The target is dihydroneopterin aldolase from Eikenella.

Target sequence: MDTVFLHGLKAQTLIGVFDWERRQPQTVLLDIDIRADLGAAEKSDNVADTISYAEAAELVTAALAGQQFFLLEALAGYVAQLLLKHFPSCESVRIKAVKPGILPGVASVGVVMERGRVEAT

Starting antibody Fv, numbered sequentially along each chain: VH: EVQLVQSGAEVKKPGSSVKVSCKASGGKFRLQIISWVRQAPGQGLEWMGGIFPIIDDTNYAQKFQGRVTITADESTSTAYMELSSLRSEDTAVYYCARLKGLLAEKSIWGQGTLVTVSS VL: NFMLTQPHSVSESPGKTVTISCTRSSGRITYSNVYWYQQRPGSAPTTVIYRNDKRPSGVPDRFSGSIDSSSNSASLTISGLKTEDEADYYCQSRDVYTGHIVFGGGTKLTVL

All structures and effects on binding described here are computed predictions, not laboratory measurements.

Trial 1 changes light arginine 28 to glutamate, and the variant is predicted to bind far less tightly than the starting design. In CDR-L1, light Arg28 forms a salt bridge with target Asp19, whereas the variant cannot be placed reliably on the target. Glutamate probably turns that attraction into repulsion between like charges. The starting sequence remains the working design, the best so far and the basis for the next change.

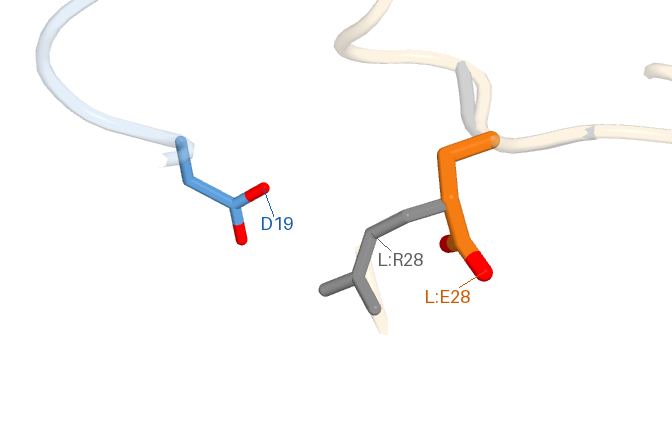
Light arginine 28 (gray) to glutamate (orange), overlaid on the earlier pose, with target Asp19 (blue). Each close-up shows one of several predicted models, with close polar atoms joined by dashes; the text goes by what most predictions agree on, which may be fewer bonds.

Trial 2 changes light threonine 30 to arginine, and predicted binding deteriorates sharply. This CDR-L1 threonine rests against target Asp19 and hydrogen-bonds to it; with arginine, no dependable binding geometry emerges. Although its charge complements aspartate, arginine may be too long for a place that suits a short polar group. Threonine stays.

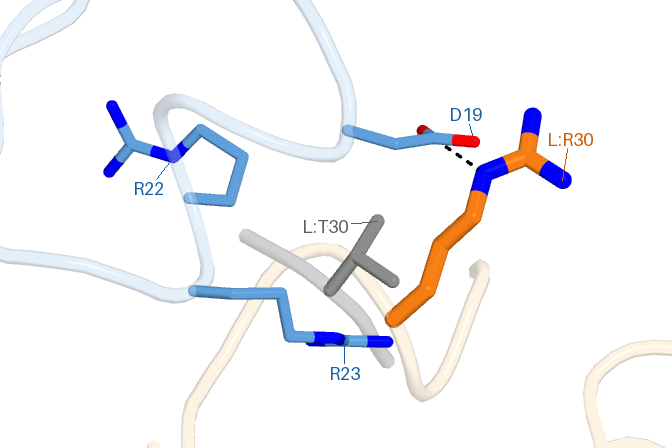
Light threonine 30 to arginine, with target Asp19, Arg22 and Arg23.

Following the change of light asparagine 33 to glutamate in trial 3, the antibody is expected to bind much less tightly. The asparagine, also in CDR-L1, hydrogen-bonds to the backbone of target Arg22, while the variant's placement is uncertain. A carboxylate may be costly to bury near that backbone and the nonpolar target residues Leu14 and Pro25. The change is dropped.

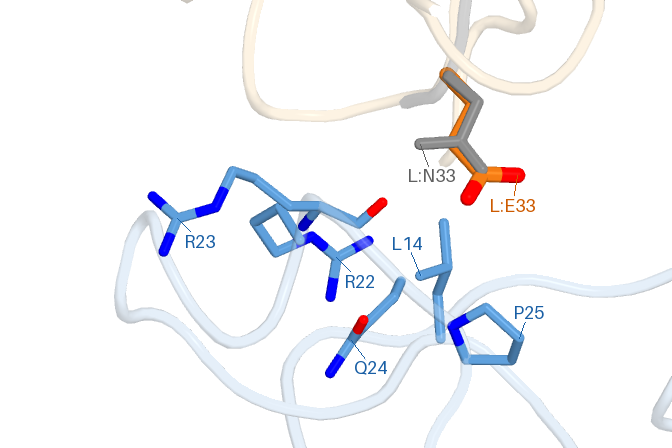
Light asparagine 33 to glutamate, overlaid on the earlier pose, with target Leu14, Arg22, Arg23, Gln24 and Pro25.

Trial 4 changes heavy lysine 28 to serine, and the modelled complex is far weaker than that of the working design. The CDR-H1 lysine lies against Glu58 on a target helix and forms a salt bridge with it. The variant has no well-defined position on the target. Serine is short and uncharged, and the interface as it stands may be too marginal to absorb the loss of contact. Lysine is retained.

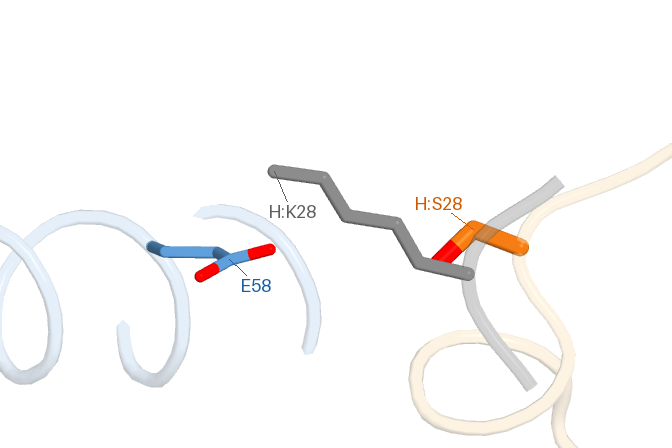
Heavy lysine 28 to serine, with target Glu58.

Trial 5 changes light arginine 28 to asparagine, and computed binding falls steeply. Asparagine cannot replace the salt bridge to target Asp19, and again the complex is unresolved. Since both a neutral and an acidic residue fare badly, losing arginine's charge or reach seems sufficient even without repulsion. Arginine is kept.

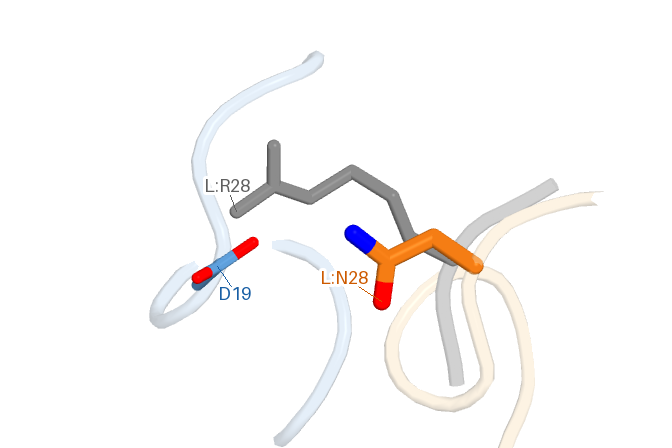
Light arginine 28 to asparagine, with target Asp19.

After trial 6 changes heavy isoleucine 54 to valine, the antibody is predicted to bind more tightly. In CDR-H2, isoleucine touches target Leu59 and His86; valine, one carbon smaller, reaches only Leu59. Packing is also lost between heavy Phe52 and target Leu59, and between light Arg94 and target Gln67. These losses do not explain the improvement. The variant becomes the working design.

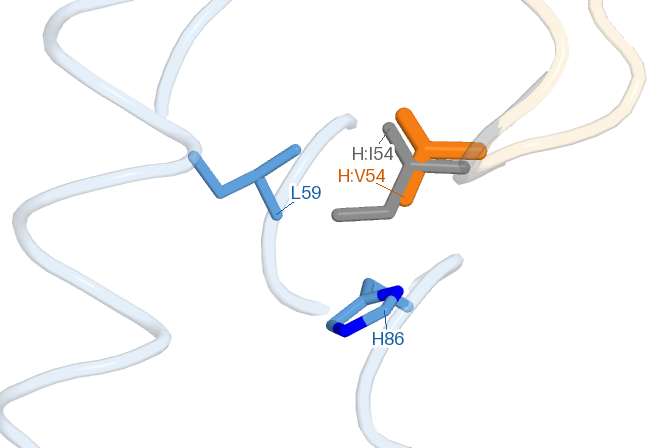
Heavy isoleucine 54 to valine, with target Leu59 and His86.

Trial 7 changes light asparagine 33 to leucine, and the predicted complex is far tighter than that of the working design. The hydrogen bond to the target Arg22 backbone gives way to packing against target Arg23. Arginine has a hydrocarbon stem that can support nonpolar contact. Together with the glutamate result, this suggests that the site rewards hydrophobic packing despite the nearby positive charges. Light Leu33 is carried forward with heavy Val54.

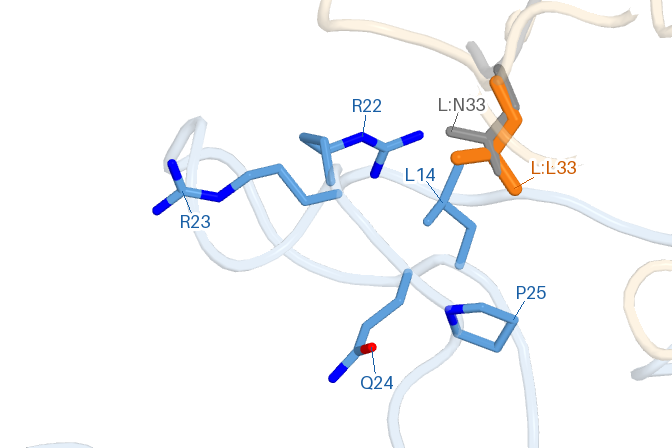
Light asparagine 33 to leucine, with target Leu14, Arg22, Arg23, Gln24 and Pro25.

Trial 8 changes heavy glycine 101 to aspartate, and modelled binding improves. Either residue at this CDR-H3 position only grazes target Ala65, but heavy Leu103 now settles against that alanine. The benefit may therefore be indirect, with the less flexible aspartate favoring a loop shape that brings the leucine closer. Heavy Asp101 joins the working design.

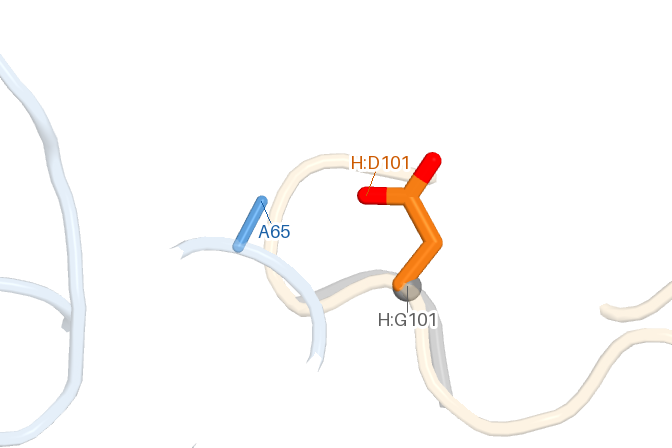
Heavy glycine 101 to aspartate, with target Ala65.

Following the change of light valine 96 to leucine in trial 9, the antibody is expected to bind about as tightly as before. Both residues in CDR-L3 lie against the target loop at Gln68, Phe69 and Phe70. Valine apparently covers this patch well enough that an extra carbon adds little, and it is retained.

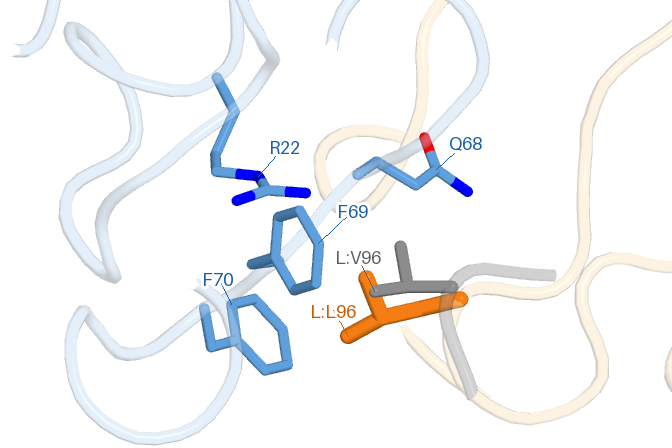
Light valine 96 to leucine, with target Arg22, Gln68, Phe69 and Phe70.

Trial 10 changes light tyrosine 97 to phenylalanine, and the variant roughly matches the working design in predicted binding. Either CDR-L3 ring contacts target Phe70, suggesting that the hydroxyl is dispensable. A new contact between heavy Leu102 and target Gln68 brings no clear advantage, so tyrosine stays.

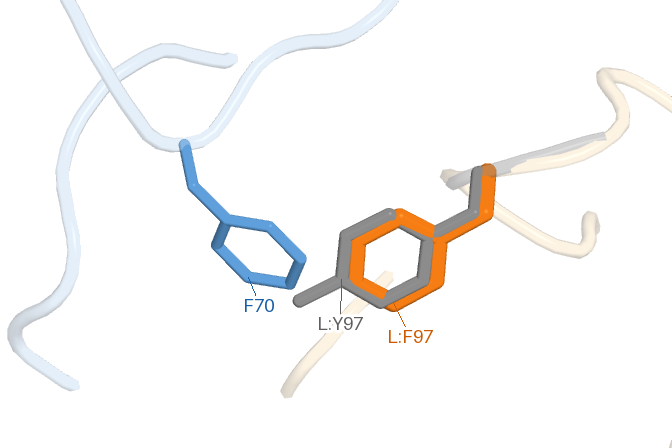
Light tyrosine 97 to phenylalanine, with target Phe70.

Trial 11 changes heavy isoleucine 55 to leucine, and computed binding holds steady. This CDR-H2 residue loses contact with target Leu82 but keeps both its packing against target Lys85 and the hydrogen bond from its own backbone to that lysine. Those surviving interactions appear sufficient. The working design is unchanged.

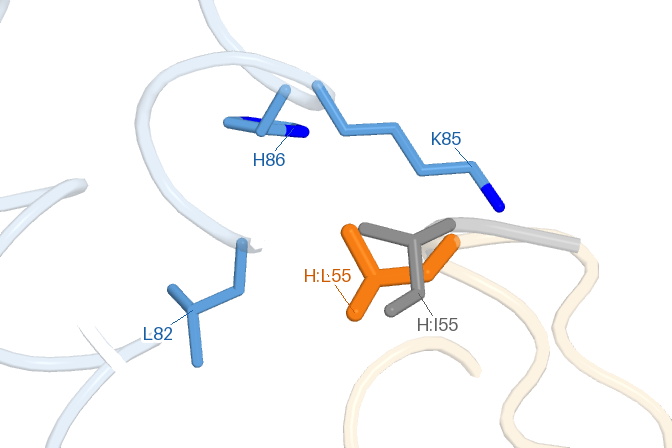
Heavy isoleucine 55 to leucine, with target Leu82, Lys85 and His86.

After trial 12 changes heavy lysine 28 to histidine, the antibody is predicted to bind about equally well. The salt bridge and packing with target Glu58 disappear, and histidine finds no lasting partner. The bridge is thus dispensable here, despite the large loss with serine. The changes adopted since then may provide more margin, or histidine may be better tolerated; the differing backgrounds prevent a distinction. Lysine remains.

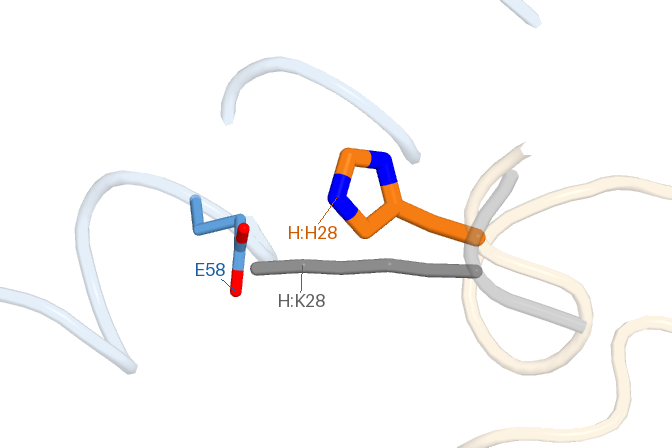
Heavy lysine 28 to histidine, with target Glu58.

Trial 13 changes light serine 32 to alanine, and the modelled complex is about as tight as that of the working design. Removing the hydroxyl eliminates a CDR-L1 hydrogen bond to target Gln68, leaving alanine just brushing target Leu14 and Gln68. The bond may offer little over the ones both partners could make with water. Serine is kept.

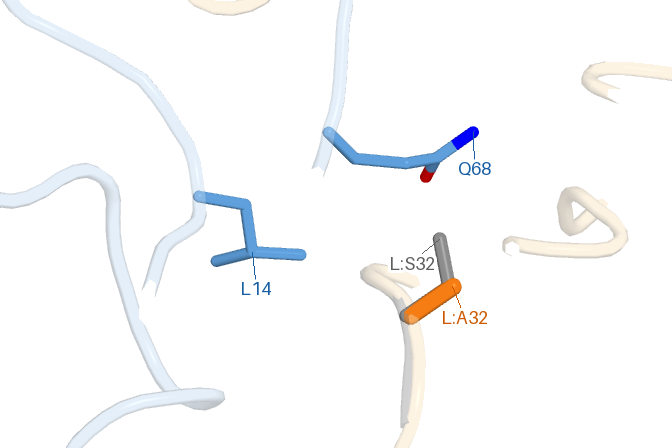
Light serine 32 to alanine, with target Leu14 and Gln68.

Trial 14 changes light tyrosine 31 to aspartate, and predicted binding is essentially unchanged. Both residues contact target Phe70 and use their backbone to hydrogen-bond to target Arg22. A main-chain bond needs no particular side chain, which may explain why this CDR-L1 position accepts such different chemistry. The change is not adopted.

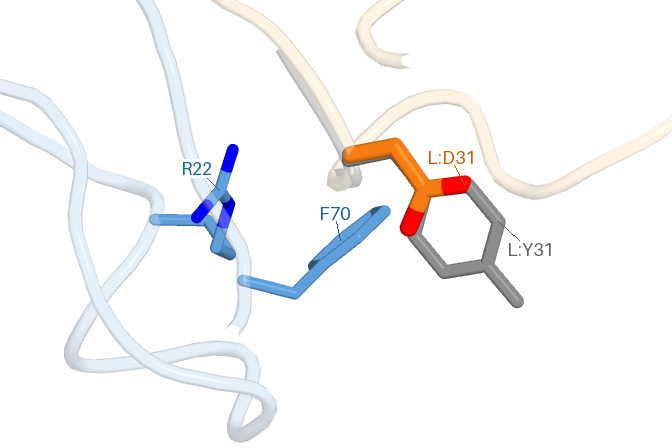
Light tyrosine 31 to aspartate, with target Arg22 and Phe70.

Following the change of light tyrosine 97 to isoleucine in trial 15, the antibody is expected to bind much as before. Isoleucine preserves the contact with target Phe70. Alongside the phenylalanine result, this suggests that nonpolar surface suffices, whether aromatic or aliphatic. The working design keeps tyrosine.

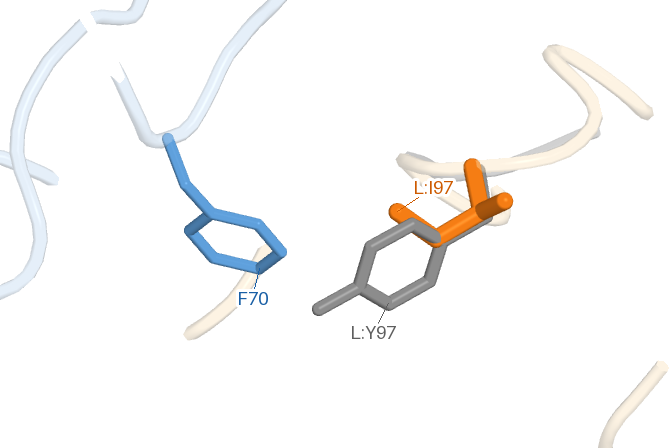
Light tyrosine 97 to isoleucine, with target Phe70.

Trial 16 changes light tyrosine 31 to tryptophan, and the variant is predicted to bind about as tightly as the working design. Its backbone still bonds to target Arg22, and it still touches target Phe70. The larger ring gains no new partner, consistent with side-chain size mattering little here. Tyrosine is retained.

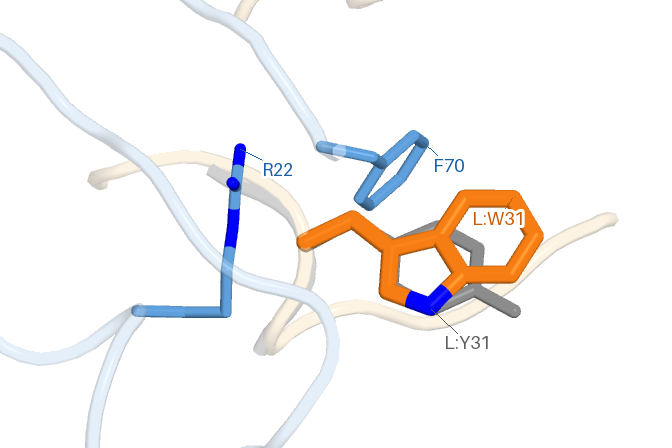
Light tyrosine 31 to tryptophan, with target Arg22 and Phe70.

Trial 17 changes heavy arginine 30 to threonine, and modelled binding stays level. The CDR-H1 arginine forms a salt bridge with target Glu55, whereas threonine makes no persistent contact with the target. The bridge's attraction may be largely offset by the cost of ordering and partly dehydrating two charged side chains. Arginine stays.

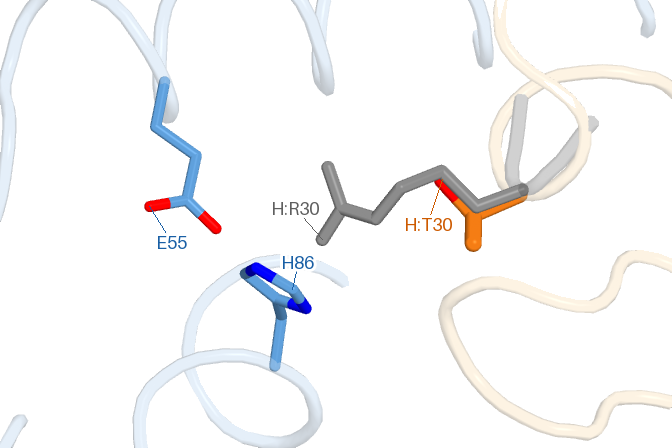
Heavy arginine 30 to threonine, with target Glu55 and His86.

The best design overall combines heavy Val54, heavy Asp101 and light Leu33. Its interface is modelled with confidence, and it is predicted to bind far more tightly than the starting design.

Final sequence: VH: EVQLVQSGAEVKKPGSSVKVSCKASGGKFRLQIISWVRQAPGQGLEWMGGIFPVIDDTNYAQKFQGRVTITADESTSTAYMELSSLRSEDTAVYYCARLKDLLAEKSIWGQGTLVTVSS VL: NFMLTQPHSVSESPGKTVTISCTRSSGRITYSLVYWYQQRPGSAPTTVIYRNDKRPSGVPDRFSGSIDSSSNSASLTISGLKTEDEADYYCQSRDVYTGHIVFGGGTKLTVL

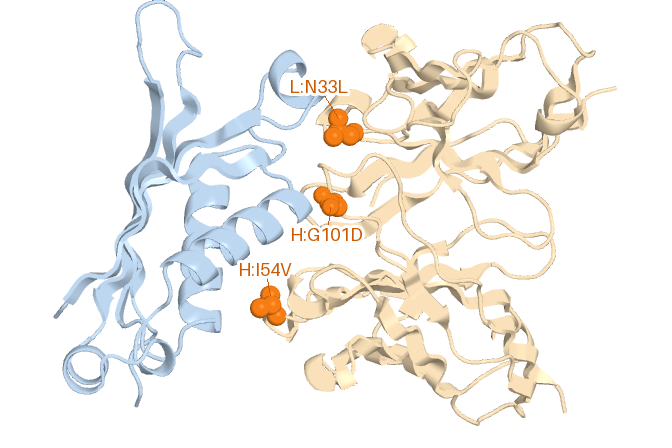
The final complex, with the target pale blue, the antibody pale orange and the side chains that differ from the start shown as orange spheres.

The predictions favor a binder that pairs polar recognition of target Asp19 with broad nonpolar packing. CDR-L1 carries the clearest preferences: arginine at light 28 and the small, polar threonine at light 30 engage Asp19, while leucine at light 33 lies against target Leu14 and Arg23. In CDR-L3, hydrophobic residues at light 96 and 97 cover the target loop around Phe70, with some freedom of shape.

On the heavy chain, Leu31, Phe52 and Val54 cover the target helix around Leu59, with valine preferred to isoleucine at 54. Either isoleucine or leucine at heavy 55 serves against target Lys85. Heavy Leu102 and Leu103 meet target Ala65, the former also through a backbone hydrogen bond, and aspartate is favored over glycine at heavy 101. The roles of heavy 31, 52, 102 and 103 rest on modelled contacts alone, since none is varied.

In the improved design, light 31 and 32 and heavy 30 tolerate the replacements tried, and heavy 28 accepts histidine. The predictions argue against glutamate or asparagine at light 28, arginine at light 30, glutamate at light 33 and serine at heavy 28, each tested only in the starting design.